Client: The target is a phage protein from bacteria: MSTPKTFRKKPVEIQAMRLVGDNGRIHAVYKWVEENTQGSFDPMAAQIPASGVSIDPATGYMLIATLEGVMQAKPGDWIIRGVQGEFYPCKPDIFEATYDEVSA

The starting nanobody, numbered sequentially like the target, is: QVKLEESGGGLVQAGGSLRLSCAASGRIDDNFIMGWFRQTPGKERELVAAIILFIDKTHYADSVKGRFTISRDNAKSTVYLQMNSLKPEDTAVYYCAAIRFFGEGSYWGPGTQVTVSS

Co-folded model of the target and the binder:
Amino acid sequence: MSTPKTFRKKPVEIQAMRLVGDNGRIHAVYKWVEENTQGSFDPMAAQIPASGVSIDPATGYMLIATLEGVMQAKPGDWIIRGVQGEFYPCKPDIFEATYDEVSA
Amino acid sequence: QVKLEESGGGLVQAGGSLRLSCAASGRIDDNFIMGWFRQTPGKERELVAAIILFIDKTHYADSVKGRFTISRDNAKSTVYLQMNSLKPEDTAVYYCAAIRFFGEGSYWGPGTQVTVSS
């Protein structure tokens, strides 16, 4: 019977902003994603773009379109720009366990 | 604290029009989504139309696109839903909602009945 093989992730640096604080910071995160993706999208449309950002009009949560679907970002989540330029949300406990801030 | 009250519902024949109003008391700033939802008995409440104030964008359910228009006044104290070319399947209780950006809560009106007869 085949068994799992063990692998180690290659070290990478990413960019991230956290969805906390006042509305100015939340607006800055929205603009950051909007400017670096296919932009704002209609979350009620039948076709969703491969990348983008929106607000769920039913809940008020930020939505991030990815190739794997639309992901919901909740208060306290980190928004990550991955090494391929893709955006996705990450729960704060996972982010803190996975990343350290890189000093300039 | 925000309180919402709908008006303008009623009975109308198919093909007719109604204009719903939602009067808000309390503070509504750019951090709200203003929306209209509807519900028929035994079904879940569904979003009909919304304005996301921060980005000044409107969204509509596919079933109402081209027929319904959401708008607001300059003081942002009243939100409207203009409903044209009404169909019997539009019959529902219509609720106004103010949903805080980022999911920090929501405020709902008591609802207004819209009945479209064939």

Consultant: All structures and binding effects here are computed predictions, not measurements.

Client: Would the nanobody mutant Phe54Gly with Lys57Asp be preferred over the start?

Consultant: No, it is predicted to bind worse. In CDR2, Phe54 rests against the target's helix at His27 and Tyr30, while Lys57 grazes target Ser40. The mutant cannot be placed reliably. Losing the ring may matter, but so may reversing the charge.

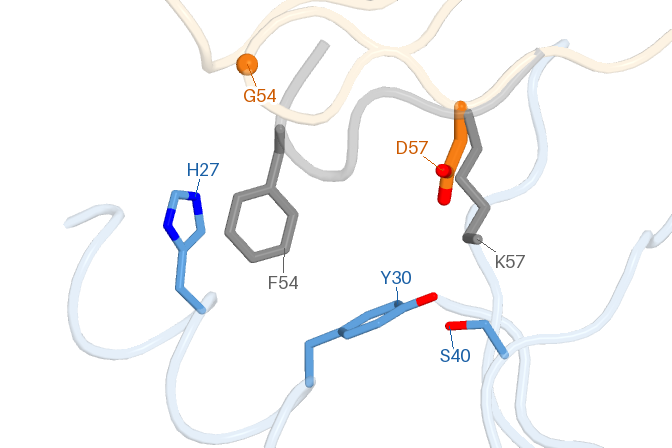
Phe54Gly and Lys57Asp are overlaid on the earlier pose near target His27, Tyr30 and Ser40, with old side chains gray, new ones orange and target residues blue. Here and below, any dashes link polar atoms that lie close in one sampled model; only those that persist from model to model count as bonds in the text.

Client: Assume Phe101Leu and Phe102Trp are introduced in CDR3. Does predicted binding drop?

Consultant: No, it rises, making this the current lead. Leu101 keeps target Ile55 but releases Ile26. Trp102 preserves the backbone hydrogen bond to target Gly60 and the Ile26 contact, trades Leu19 and Pro75 for His27, Ile55 and Met62, and hydrogen-bonds to Asn23. Its larger ring and NH donor plausibly help, though neither mutation is isolated.

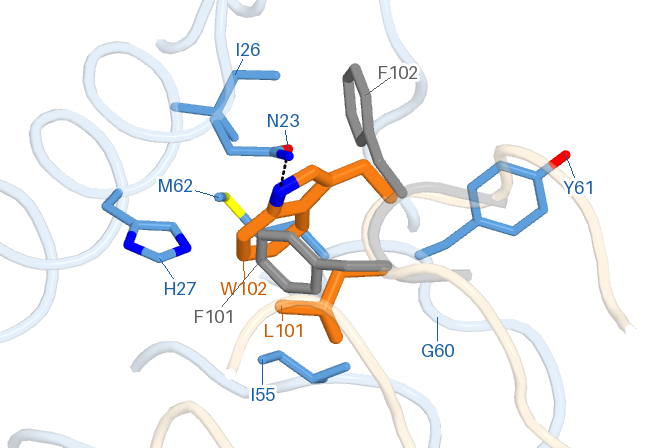
Phe101Leu and Phe102Trp appear with target Asn23, Ile26, His27, Ile55, Gly60 and Met62.

Client: Would Phe54Leu with Ile99Phe bind better or worse than the current lead?

Consultant: Far worse, by prediction. Leu54 retains target His27 but loses Tyr30 and Lys31. In CDR3, Phe99 keeps target Ala58 but loses Thr59. The helix may favor a broad ring, and that loop a smaller side chain.

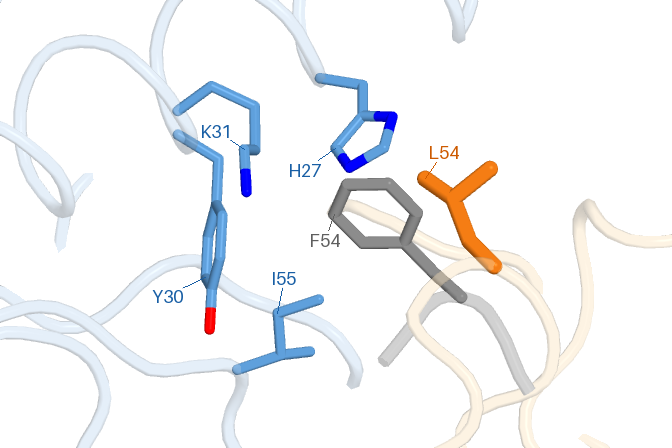
Phe54Leu is shown with target His27, Tyr30, Lys31 and Ile55.

Client: Is Ser106Asp worse at binding?

Consultant: No, it is predicted to be better and becomes the current lead. Neither side chain at this CDR3 position holds a target contact. Elsewhere, binder Phe54 gains target Asn23 and Ile26, while other contacts fade. Any benefit seems indirect, and the contacts leave it unexplained.

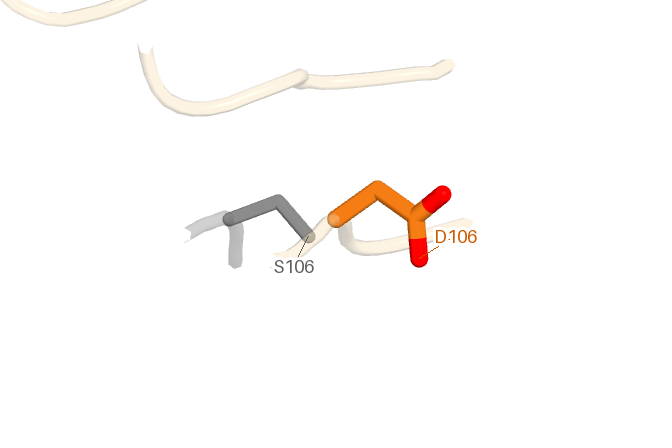
Ser106Asp is shown with no target residue close enough to draw.

Client: Would Ile52Leu be preferred over the current lead?

Consultant: No, the prediction is weaker binding. Both versions of this CDR2 residue touch Ile55 on a target strand. Isoleucine's branching may fit better than leucine's, but the contacts do not distinguish them.

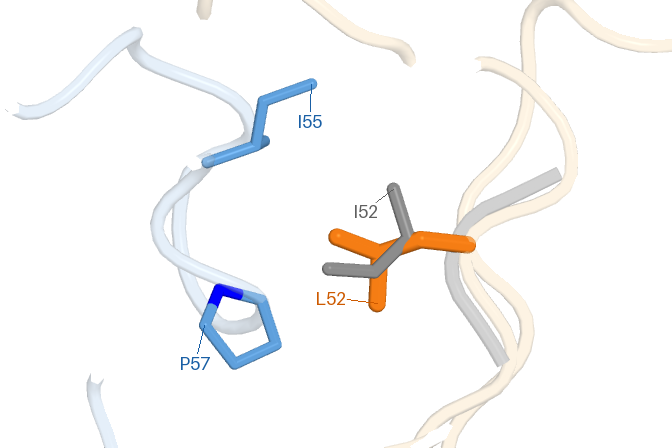
Ile52Leu appears beside target Ile55 and Pro57.

Client: Suppose we introduce Ile52Gly and Leu101Tyr. Does predicted binding drop?

Consultant: Yes, sharply. Gly52 gives up target Ile55, while Tyr101 still touches it as leucine does. Removing the side chain at 52 probably leaves a hydrophobic gap, though tyrosine may share the blame.

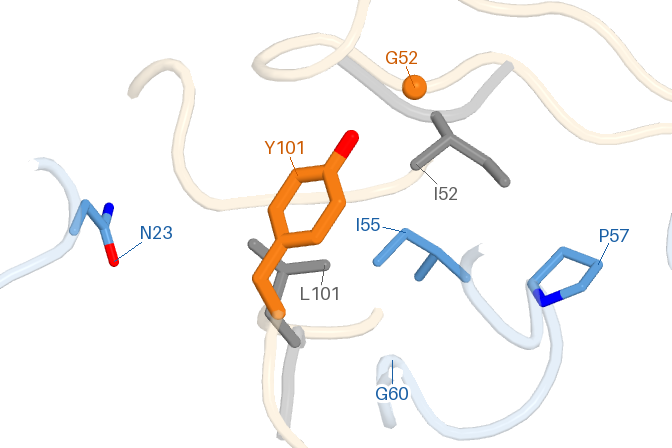
Ile52Gly and Leu101Tyr appear with target Asn23, Ile55, Pro57 and Gly60.

Client: Would Ile33Pro with Ile99Leu bind better or worse?

Consultant: Much worse, as modelled. In CDR1, Pro33 loses target Pro57 and only brushes Ile55, and nearby binder Asn31 loses its hydrogen bond to target Asn23. Leu99 keeps target Ala58 and Thr59. Proline may distort CDR1, but Leu99 is not thereby cleared.

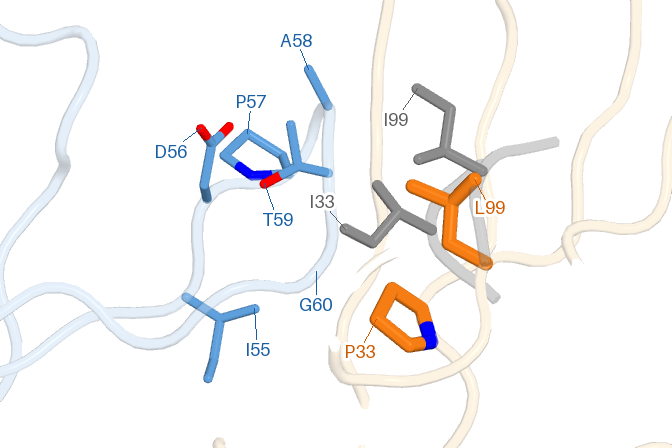
Ile33Pro and Ile99Leu are drawn with target Ile55, Pro57, Ala58 and Thr59.

Client: Is Leu101Tyr with Gly103Glu a worse binder?

Consultant: Yes, far worse in the prediction. Tyr101 shifts from target Ile55 to Ile26 and Gly60. Glu103 loses glycine's backbone hydrogen bond to target Thr59, suggesting that this stretch of CDR3 benefits from glycine's flexibility or small size.

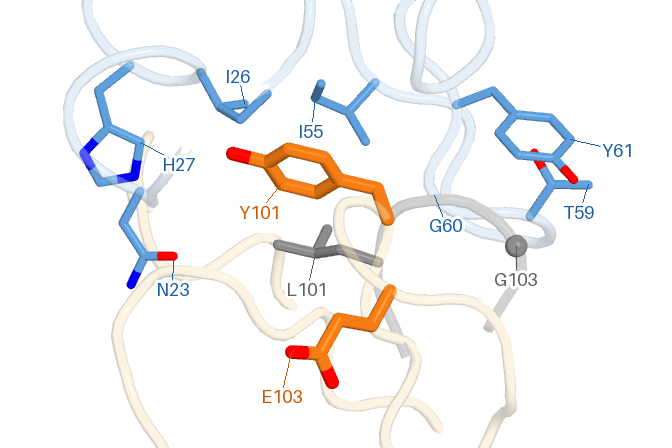
Leu101Tyr and Gly103Glu appear with target Ile26, Ile55, Thr59 and Gly60.

Client: Would Leu101Tyr alone be preferred?

Consultant: No, the current lead is predicted to bind better. Tyrosine retains target Ile55, so a compact aliphatic group may simply fit better than a bulky ring with a hydroxyl. The larger losses with Ile52Gly or Gly103Glu added suggest that each carries its own cost.

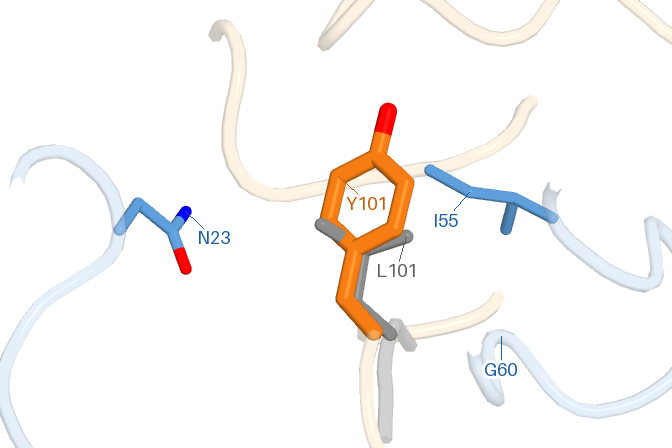
Leu101Tyr is shown near target Asn23, Ile55 and Gly60.

Client: Assume Phe54Pro and Ile99Ala. Is binding predicted to drop?

Consultant: Yes, steeply, and no dependable bound arrangement emerges. In the current lead, Phe54 touches target Asn23, Ile26, His27 and Ile55, while Ile99 covers Ala58 and Thr59. Shrinking both probably weakens two anchors at once.

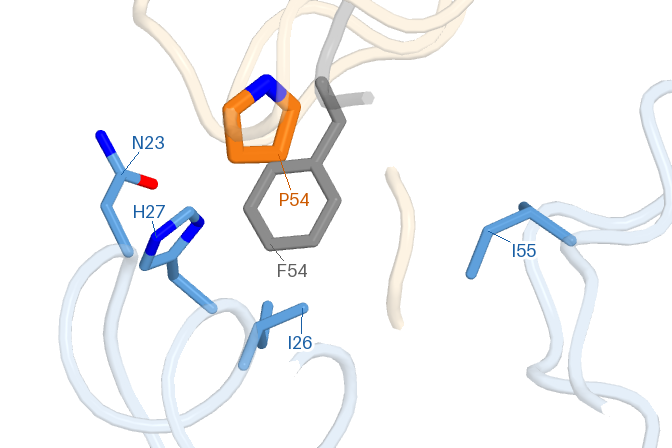
Phe54Pro is drawn with target Asn23, Ile26, His27 and Ile55.

Client: Would Leu53Ser with Ile55Phe, both in CDR2, bind better or worse?

Consultant: Better, by prediction, so this becomes the current lead. Position 53 has no lasting target contact either way. Binder Phe55 keeps target Tyr30 and Ile55 and adds His27, while binder His59 trades target Asp42 for Pro57. Another ring against the helix's aromatic residues is a plausible benefit, though serine may contribute.

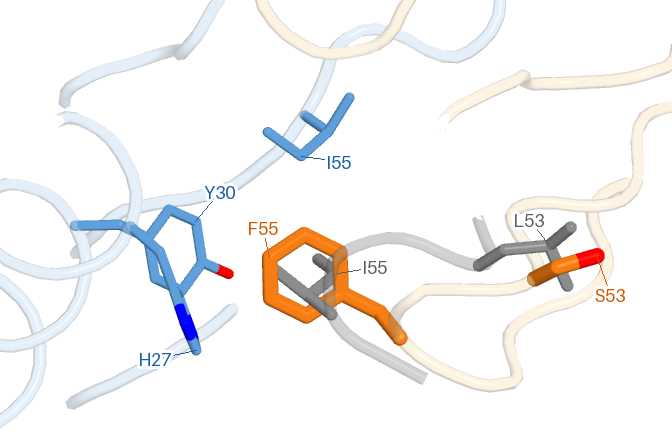
Leu53Ser and Ile55Phe appear with target His27, Tyr30 and Ile55.

Client: Is Ile52Met worse at binding?

Consultant: No, the predictions are comparable, and the current lead stays. Methionine keeps isoleucine's contacts with target Ile55 and Pro57. Its flexible hydrophobic chain may adapt to the space better than leucine does.

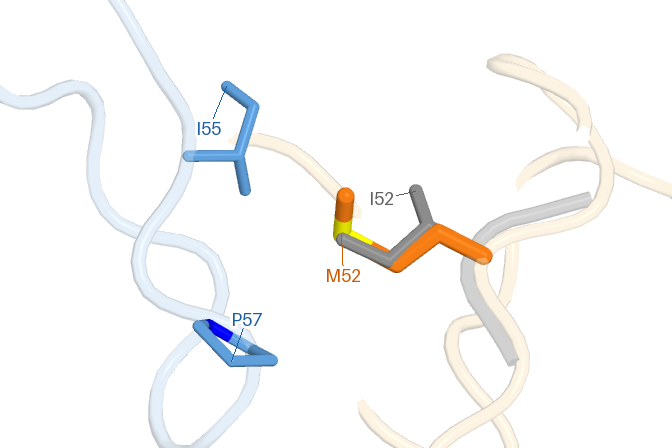
Ile52Met is shown beside target Ile55 and Pro57.

Client: Would Arg100Leu with Leu101Tyr be preferred?

Consultant: No, predicted binding is far weaker. Arg100 only skims target Thr59 and Gly60, and Leu100 only Thr59. Tyr101 loosens its hold on target Ile55, and neighboring Trp102 loses target His27, Tyr30 and Met62. Together, the mutations may unseat CDR3.

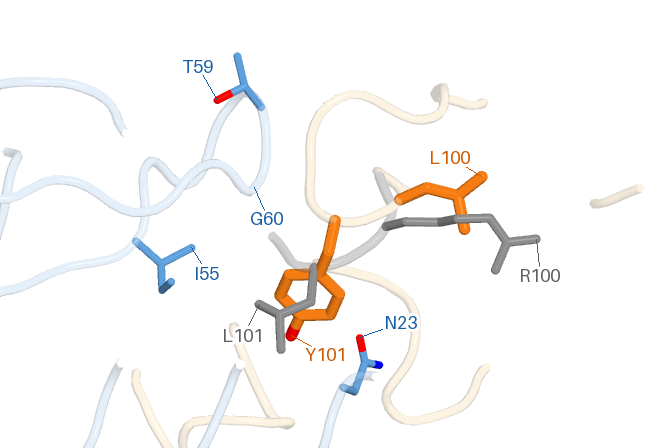
Arg100Leu and Leu101Tyr appear with target Asn23, Ile55, Thr59 and Gly60.

Client: Suppose Ile52Val and Ile99Arg go in. Does predicted binding drop?

Consultant: Yes, greatly. The shorter Val52 loses target Ile55 and scarcely reaches Pro57. Arg99 keeps target Ala58 and Thr59 and adds a hydrogen bond to Ala58's backbone. That bond apparently cannot offset thinner packing at 52, a poorly accommodated charge at 99, or both.

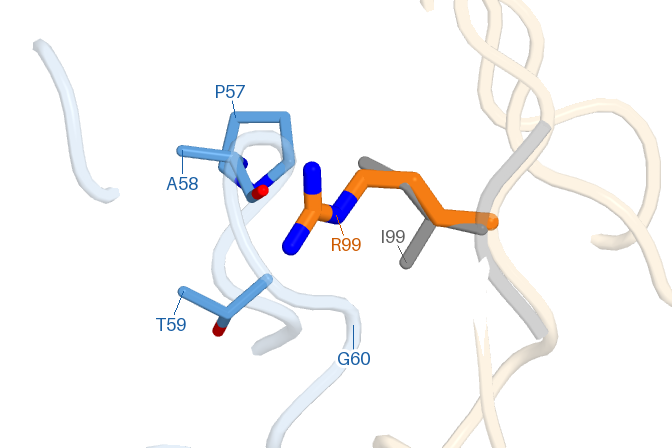
Ile99Arg is drawn with target Pro57, Ala58, Thr59 and Gly60.

Client: Would Phe55Ile with Leu101Tyr bind better or worse?

Consultant: Worse, as computed. Restoring isoleucine at binder position 55 loses target His27. Tyr101 keeps target Ile55, but binder Trp102 loses target His27 and Tyr30. Tyrosine is already unfavorable alone, so this does not establish what Phe55 is worth.

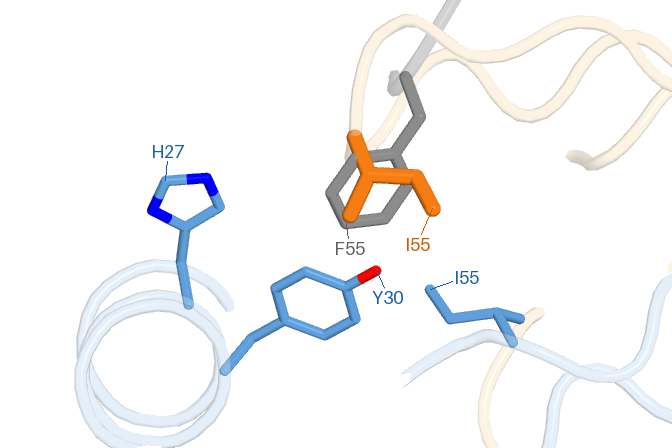
Phe55Ile appears with target His27, Tyr30 and Ile55.

Client: Is Arg100Pro with Leu101Tyr a worse binder?

Consultant: Yes, it is predicted to be far worse. Pro100 skims target Thr59 and Gly60 as arginine does, and Tyr101 keeps target Ile55. However, binder Trp102 loses target His27 and its hydrogen bond to Asn23. As with Arg100Leu, this hints that arginine helps position the loop.

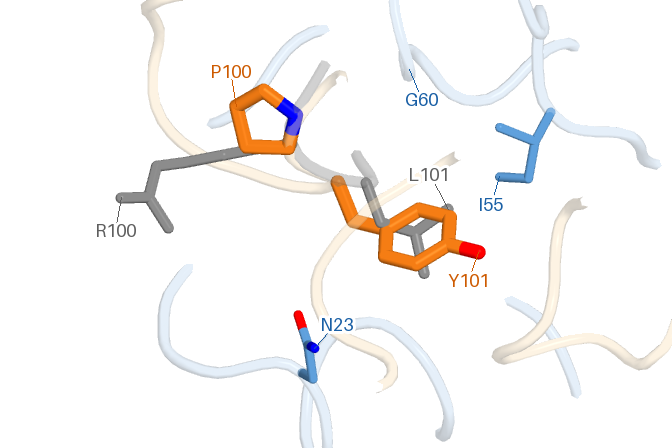
Arg100Pro and Leu101Tyr are shown near target Asn23, Ile55 and Gly60.

Client: Would Ile52Thr with Leu101Asn be preferred?

Consultant: No, it is predicted to bind far worse, and its placement is uncertain. Binder Ile52 and Leu101 both touch target Ile55, with Ile52 also meeting Pro57. Polar replacements probably suit this oily surface poorly.

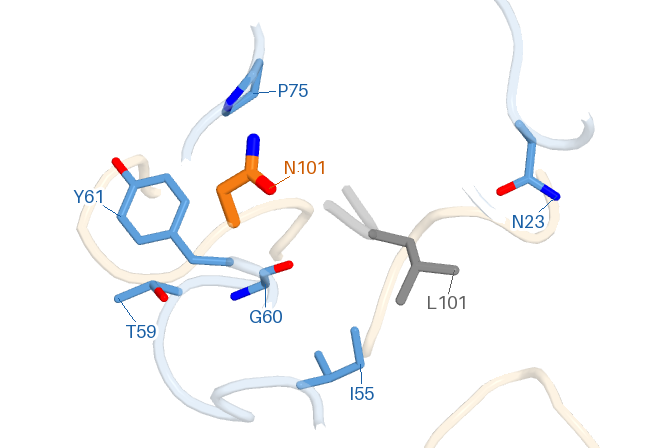
Leu101Asn is overlaid on the earlier pose near target Asn23, Ile55, Thr59 and Gly60.

Client: Which design is best overall?

Consultant: The one carrying Leu53Ser, Ile55Phe, Phe101Leu, Phe102Trp and Ser106Asp. It is predicted to bind far better than the start, with a confidently modelled interface: QVKLEESGGGLVQAGGSLRLSCAASGRIDDNFIMGWFRQTPGKERELVAAIISFFDKTHYADSVKGRFTISRDNAKSTVYLQMNSLKPEDTAVYYCAAIRLWGEGDYWGPGTQVTVSS

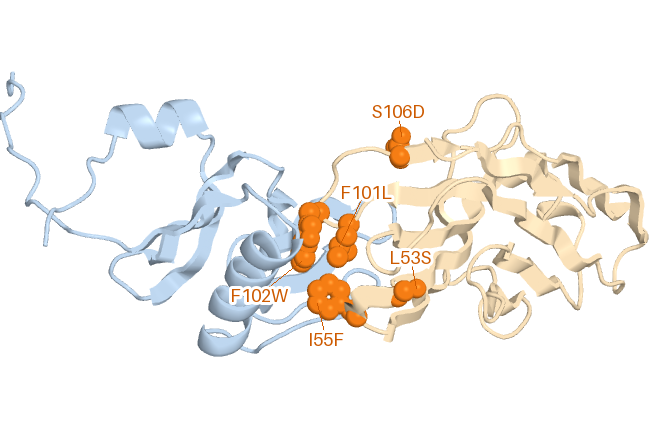
The final complex shows the target in pale blue, the binder in pale orange and side chains that differ from the start as orange spheres.

Client: What does this target want from a binder?

Consultant: The predictions favor aromatic residues at binder positions 54, 55 and 102 against the target helix around His27. Trp102 also bridges to target Ile55 and Met62 and hydrogen-bonds to Asn23 and Gly60. Around target Ile55 and Pro57, they favor fitted nonpolar side chains: isoleucine or methionine at binder 52, leucine at 101 and isoleucine at 33. Binder Ile99 covers target Ala58 and Thr59, while framework Phe37 and Leu47 extend the hydrophobic contact.

They also favor keeping binder Gly103 for backbone bonding and Arg100, and Asp106 helps without a steady contact. They disfavor Leu52 and Tyr101, each even on its own. On the less certain evidence of paired mutations, avoid small or polar residues at 52, asparagine at 101, losing the ring at 54, replacing Ile99, and proline at 33, 54 or 100.